Side-chain edits in a nanobody modelled against an AAA-ATPase

The target was an AAA-ATPase, with the sequence: MGAVTLVGDRQTGKTHGLLAVAVADAIRGRRVVYQAQTLTVAYDHMRDVAEMIPETLIRRVSRTNGKYRIELFNGGVVWFRSHGQEALPASRRIDTYLLDDWASSWVPKAASAAEFLYVAQMAEDA

The starting binder was a nanobody, numbered sequentially along its chain like the target: QVQLVESGGGLVQAGGSLRLSCAASGSLSEILSMGWYRQAPGKERELVAAIVSNGSTKYADSVKGRFTISRDNAKNTVYLQMNSLKPEDTAVYYCNFHDLLTSGGLLSLYAYWGKGTPVTVSS

Here is the predicted structure of the unmutated complex.
């Protein structure tokens, strides 16, 4: 399993980089989790990702009870979650896990089990 | 560099049929989807039908059961068979391709559009 950590100043565009990975991996049929600090932030970025994916590829955008996801016709999917959410459907392997605005030295168990893990960590103020 | 050429539009009576074709010229890398949009005067462009690279199809509710999208991958050509046409189907129809280019570790999504082919359905 590979892991890549992105570290930099708060204005480096790390979130945009993670969203681009989410789009690219979903378009190739992969199962992706994007995890933001809050559900409000996760929802905002779900809208961003939905605008980055061609409409012709999107099967459904689901918003049921804060369980946000984008499903593609090719089997790709992106789940949008907050830091406070621990569990994903236990039966589903996640190919790519994206942790945004992460401040901890530990990662969720589901993230450590993913084939690829990308972590955008908070940098110290300069 | 990539050009999409539509054909097959025209004037037809309600209940009739038309078959639209759209062929891509130029170099495409990895076609993700081919599709048809339409725009009636004073209205926003809307998705009519799409076919994804794995063969899955998507249709607007207003055309399900009447329109069929198909493709010829060898010719980079998409087709729209339009049956049981209604005056409400009157619009300019545009074909659309999305192509994925991966080069040097960069991933680029390109959208290509045809110039449009008018379809008029008379009552």

All structures and binding effects described here are calculated predictions that only experiments could confirm.

The first variant changed His98 to Tyr and Leu107 to Pro, both in the binder's CDR3. His98 had packed against the target's Pro54, and Leu107 against its Ala24. Predicted affinity was lower. No reliable binding pose emerged, and neither edit could be blamed separately.

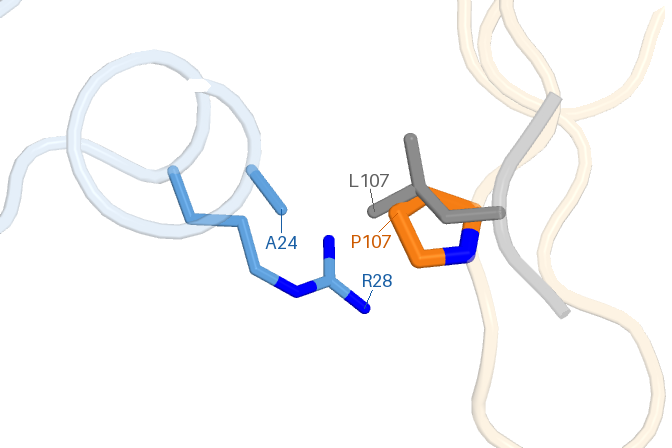
Leu107 to Pro near target Ala24 and Arg28, with the old side chain gray, the new one orange and target residues blue. In every panel, a dashed line is a polar contact in that particular model; the text counts only contacts that most of the models share.

Also in CDR3, Leu100 to Pro replaced a residue that only grazed the target's Ile27. The edit was computed to be strongly unfavorable, and the binder could not be placed with confidence. Proline restricts the backbone and lacks an amide hydrogen, so it may have distorted the loop.

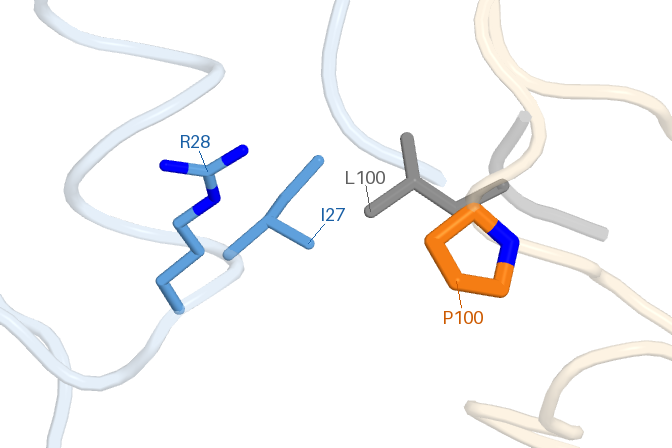
Leu100 to Pro near target Ile27 and Arg28.

Glu30 to Arg in CDR1 was paired with Asn96 to Tyr at the base of CDR3. Glu30 had no steady contact, and Asn96 just brushed the target's Thr56. The variant ranked far lower and gave no dependable pose. Either the charge reversal or the added bulk could have been responsible.

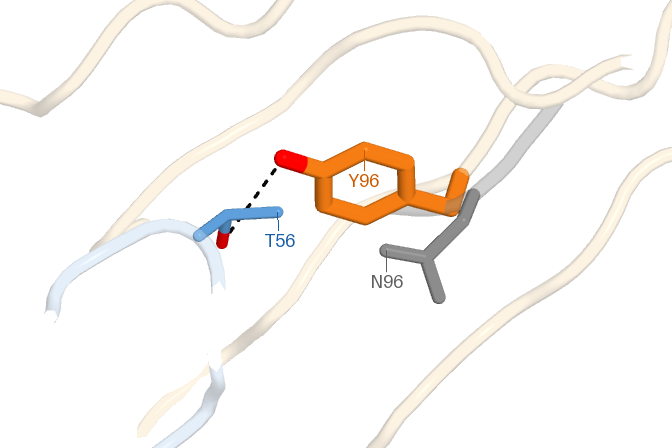
Asn96 to Tyr beside target Thr56.

Ser33 to Tyr enlarged a CDR1 residue that hydrogen-bonded to the target's Thr56. Predicted affinity was higher, and this variant replaced the starting design as the incumbent, the best so far. Tyr33 kept a bond to Thr56 and also packed on the target's Leu57. The pose shifted, moving the binder's Leu32 from Leu57 to the target's Ala24 and bringing its Val52 against the target's Ile27. Tyrosine probably suited this spot by offering both a hydroxyl and a broad nonpolar face.

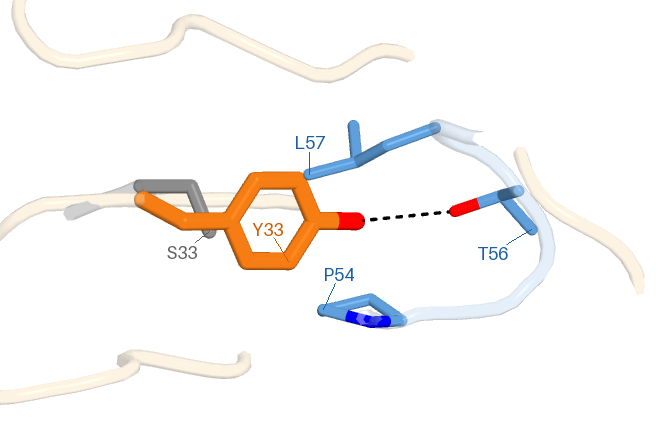
Ser33 to Tyr with target Pro54, Thr56 and Leu57, the old binder laid onto the new pose.

Leu107 to Pro was then tried alone, in a design where the leucine lay against the target's Val21. The calculation favored it, and it was carried forward. Pro107 contacted Gly17 as well as Val21 on the same target helix, while the binder's Leu109 gained Ala20 and Val23 there. The compact ring may have let CDR3 lie closer to the helix. The first variant's poorer result could therefore have reflected Tyr98 or the earlier pose.

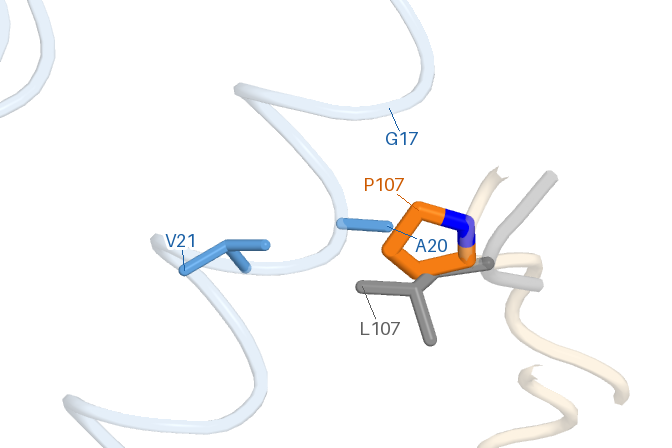
Leu107 to Pro against target Gly17, Ala20 and Val21.

Tyr33 to Pro came with Asn54 to Arg in CDR2. The tyrosine had rested on the target's Pro54 and Leu57, and the asparagine on its Arg28. Predicted affinity was much lower, with no trustworthy pose. Losing the aromatic ring and placing a positive charge near Arg28 were both plausible causes.

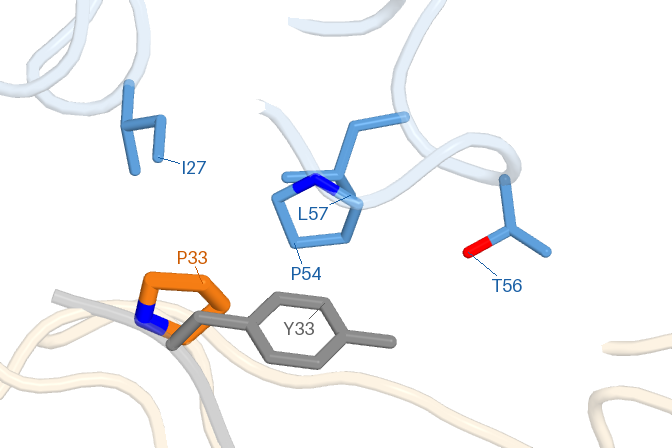
Tyr33 to Pro with target Ile27, Pro54, Thr56 and Leu57, the variant laid onto the earlier design's pose.

The next variant combined Thr57 to Ile in CDR2 with Ser108 to Asp in CDR3. The threonine had only skimmed the target's Phe73, and the serine its His16 and Ala20. Predicted affinity was essentially unchanged, so the incumbent stayed. Ile57 remained marginal, Asp108 hydrogen-bonded to His16, and the binder's Leu32 lost the target's Ile27. An exposed hydrogen bond often gains little, because it replaces bonds to water.

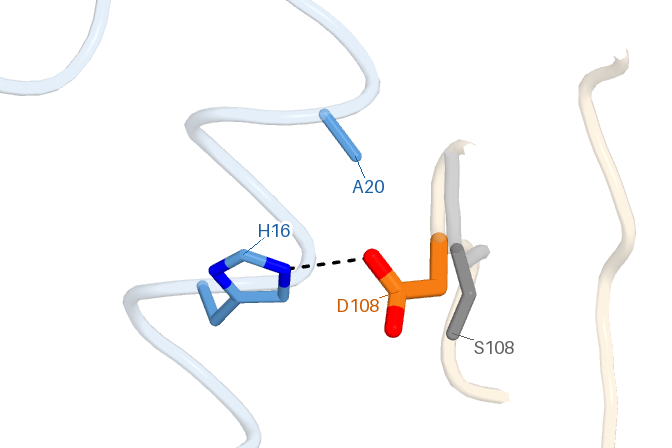
Ser108 to Asp beside target His16 and Ala20.

Ser53 to Glu in CDR2 accompanied Leu109 to Trp in CDR3. Ser53 had lain at the fringe of the target's Ile27 and Arg28, while Leu109 packed on its Ala20 and Val23. The pair was computed to be favorable, and both edits were kept. Trp109 spanned the target's Ala20, Val23, Ala24, Ile27 and Met52 and hydrogen-bonded to the Met52 backbone, whereas Glu53 hardly reached Arg28. A large indole with its own hydrogen-bond donor seemed well matched to this nonpolar patch, although its contribution was not isolated.

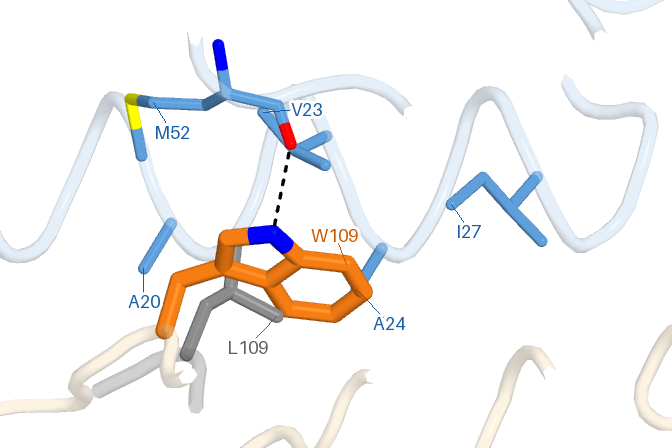
Leu109 to Trp against target Ala20, Val23, Ala24, Ile27 and Met52.

His98 to Phe altered the CDR3 residue lying on the target's Pro54. The calculation strongly disfavored it. Phe98 kept Pro54 and added the target's Val23 and Ile27, but the binder's Trp109 lost Ala24 and its Leu100 lost Ala20 on the target helix. The phenyl ring may have intruded on surface that the tryptophan already covered.

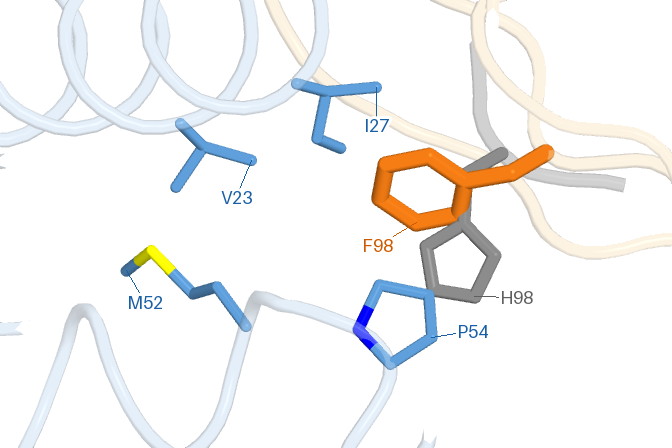
His98 to Phe with target Val23, Ile27, Met52 and Pro54.

Leu32 to Gly and Tyr33 to Ile were made together in CDR1. Leu32 had packed on the target's Ala24 and Arg28, while Tyr33 lay on its Pro54 and Leu57 and bonded to its Thr56. This variant ranked far below the incumbent. Gly32 made no lasting contact, and Ile33 kept the packing without the hydrogen bond. The pose moved, parting the binder's Val52 from the target's Ile27 and Leu57. The smaller pair probably gave too little support to hold the binder in register.

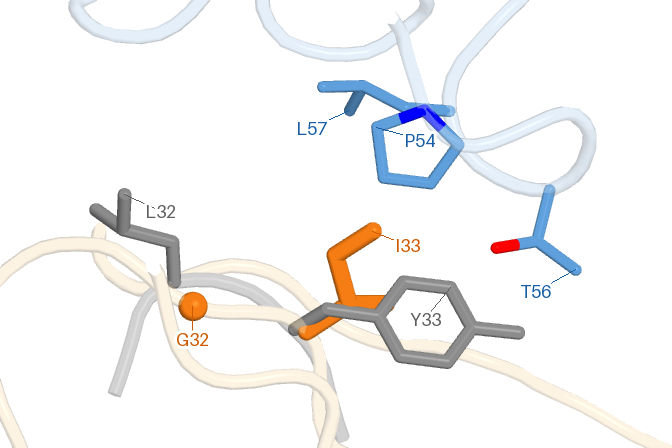
Tyr33 to Ile and Leu32 to Gly with target Pro54, Thr56 and Leu57, the old binder laid onto the new pose.

Leu32 to Trp was combined with Leu106 to Ile in CDR3. Leu32 had sat on the target's Ala24 and Arg28, and Leu106 on its Leu6, Gly13 and Lys14. These edits were expected to hurt binding considerably. Trp32 lay instead on the target's Ile27, Pro54 and Leu57, apparently displacing the binder's Tyr33 and Val52 from Leu57. Ile106 retained only a glancing contact with the target's Gly17, so either edit could have contributed.

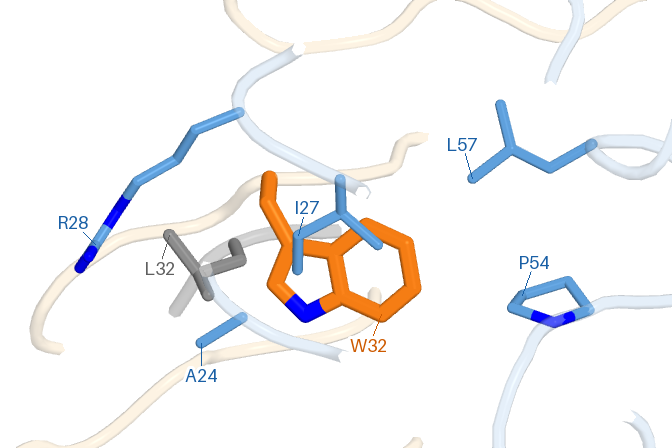
Leu32 to Trp with target Ala24, Ile27, Arg28, Pro54 and Leu57.

Val52 to Ala trimmed a CDR2 side chain that packed on the target's Ile27 and Leu57. Predicted affinity was far lower, and the pose became uncertain. Alanine was presumably too short to bridge those nonpolar residues.

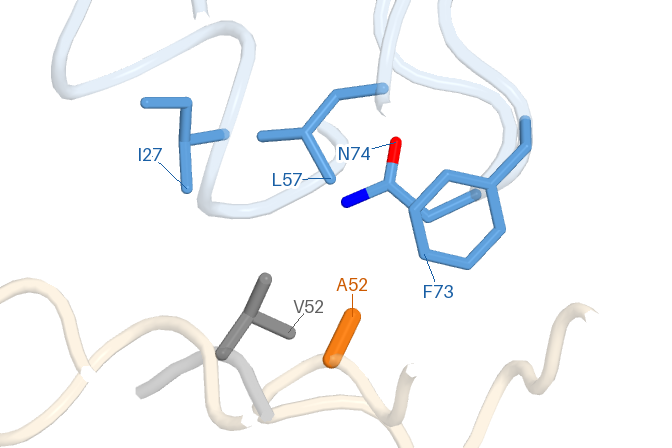
Val52 to Ala with target Ile27, Leu57, Phe73 and Asn74.

Glu53 to Ser was joined by Lys58 to Gly, also in CDR2. Glu53 had scarcely met the target's Arg28, while Lys58 bonded to the backbone of its Thr56 and packed on its Phe73. The variant ranked much lower and had no well-defined pose. Earlier designs had accommodated Ser53, which cast suspicion on the missing lysine without proving it responsible.

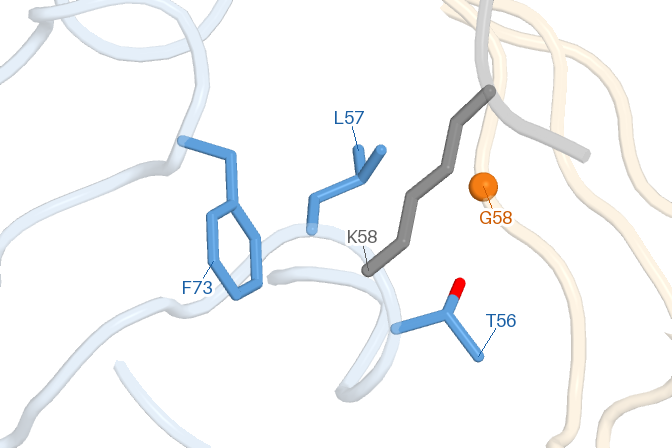
Lys58 to Gly with target Thr56, Leu57 and Phe73.

His98 to Met put a flexible chain in place of the ring that touched the target's Pro54. It was computed to be highly unfavorable. Met98 kept Pro54 and reached the target's Ile27, but the binder's Tyr33 lost its bond to Thr56 and its Leu100 left Ala20. As with phenylalanine, a more hydrophobic residue here seemed to gain local packing at its neighbors' expense.

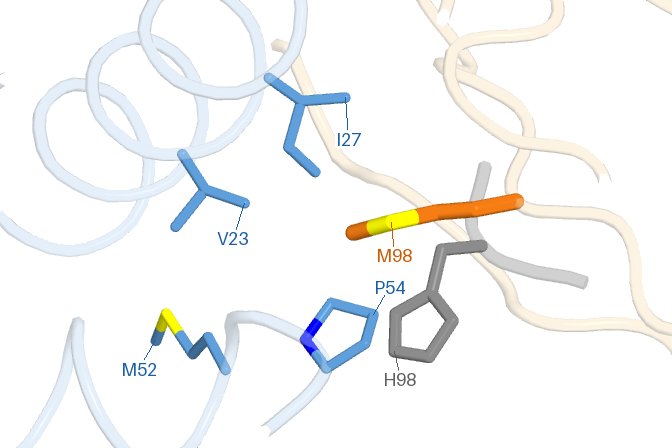
His98 to Met with target Val23, Ile27, Met52 and Pro54.

Glu30 to Tyr changed a CDR1 residue that by now formed a salt bridge with the target's Arg28. Predicted affinity was lower. Tyr30 found no stable partner, and although the binder's Glu53 took up a salt bridge with Arg28, this apparently did not repay the loss.

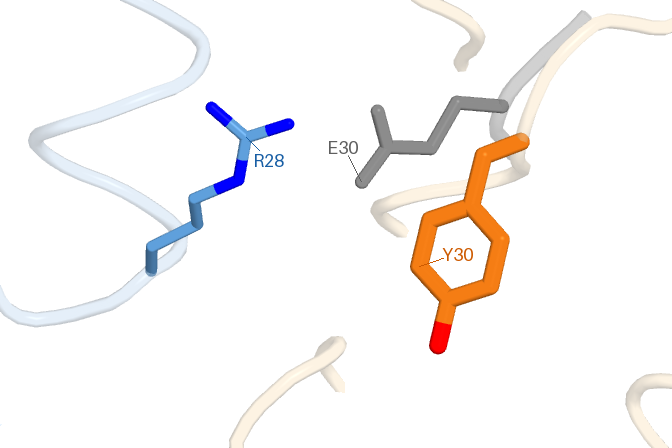
Glu30 to Tyr near target Arg28.

Leu100 to Gln introduced an amide where CDR3 packed on the target's Ala20 and Ala24. The edit was strongly disfavored by the calculation. Gln100 kept Ala24 and hydrogen-bonded to the target's Arg28, but gave up Ala20. The polar contact was probably a poor exchange for nonpolar cover of the helix.

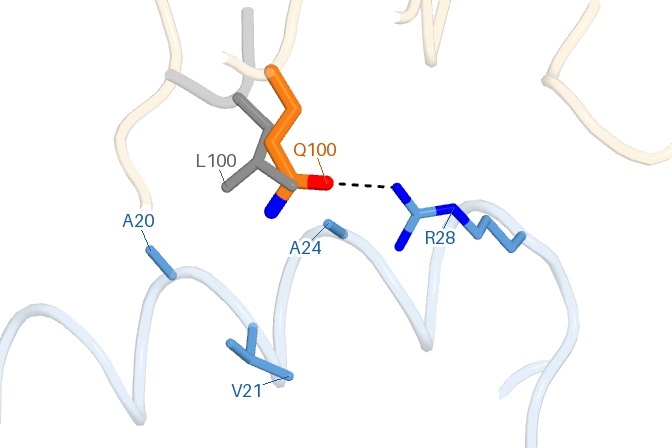
Leu100 to Gln with target Ala20, Val21, Ala24 and Arg28.

Asn54 to Gly and Ser56 to Asp changed two CDR2 residues that had no steady contacts in the incumbent. The variant ranked higher and became the new incumbent. Gly54 still made no contact, Asp56 packed on the target's Phe73 as the binder's Lys58 left it, and the binder's Glu53 formed a salt bridge with the target's Arg28. Glycine may have eased the CDR2 turn, or the added negative charge may have helped, but the two were not separated.

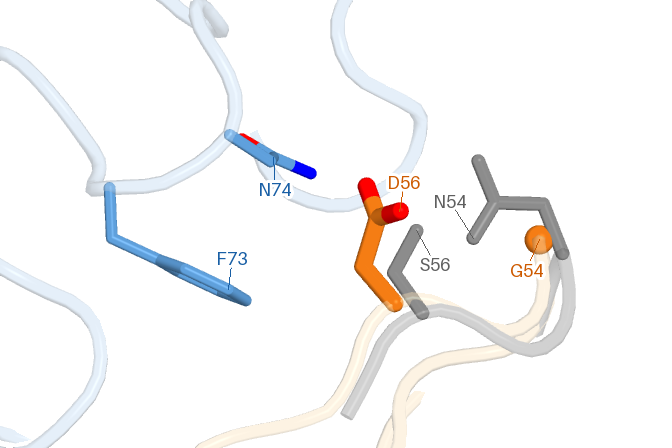
Ser56 to Asp and Asn54 to Gly near target Phe73 and Asn74.

Thr57 to Leu replaced a CDR2 residue in only faint contact with the target's Phe73. Predicted affinity was much lower, and no convincing pose was found. The contacts did not explain this. Since isoleucine had been tolerated in an earlier pair, the binder's strand may have preferred a beta-branched residue.

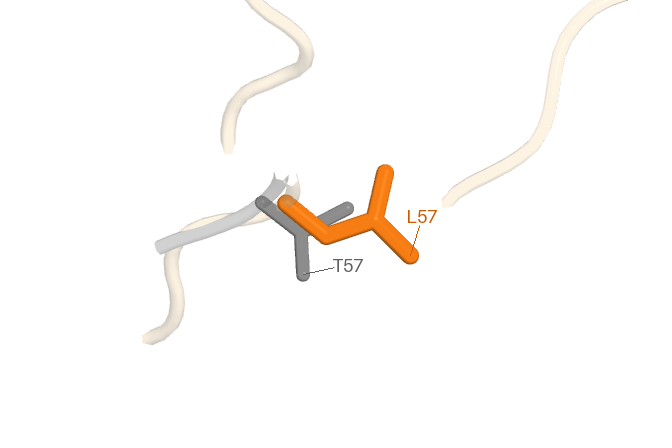
Thr57 to Leu, the variant laid onto the earlier design's pose, with no target residue close enough to be drawn.

The best design overall carried Ser33 to Tyr, Ser53 to Glu, Asn54 to Gly, Ser56 to Asp, Leu107 to Pro and Leu109 to Trp. Its predicted affinity was far higher than that of the start, and its interface was modelled with confidence. Its sequence was: QVQLVESGGGLVQAGGSLRLSCAASGSLSEILYMGWYRQAPGKERELVAAIVEGGDTKYADSVKGRFTISRDNAKNTVYLQMNSLKPEDTAVYYCNFHDLLTSGGLPSWYAYWGKGTPVTVSS

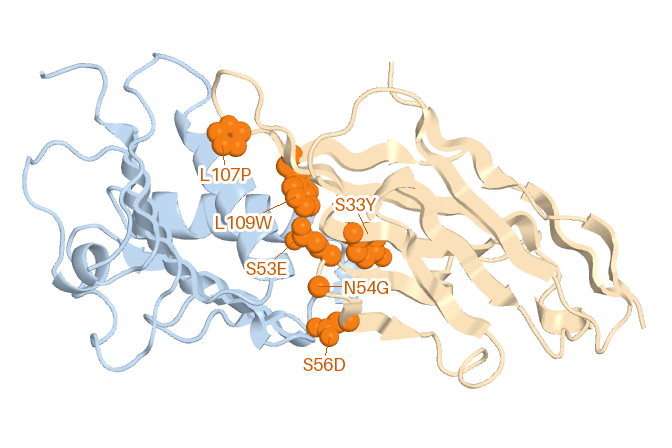
The whole final complex, with the target pale blue, the binder pale orange and side chains that differ from the start as orange spheres.

Against this target, the predictions favored nonpolar cover of the helical face from Gly17 to Ile27, supplied by the binder's compact Pro107, aliphatic Leu32 and Leu100, and large Trp109, which also bonded to the target's Met52 backbone. Around the target's Pro54, Thr56 and Leu57, they favored a binder with a hydrogen-bonding aromatic at position 33, histidine at 98, valine at 52 and probably lysine at 58. Acidic side chains at binder positions 30 and 53 complemented the target's Arg28, and the best design combined them with Gly54 and Asp56 in CDR2.

The calculations argued against shrinking Val52, putting glutamine or proline at 100, placing phenylalanine or methionine at 98, replacing the acid at 30, or using leucine at 57. Paired edits also cautioned against resizing Leu32 or removing the Tyr33 ring. New contacts tended to be favored when they added to the existing packing, and disfavored when they came at its expense.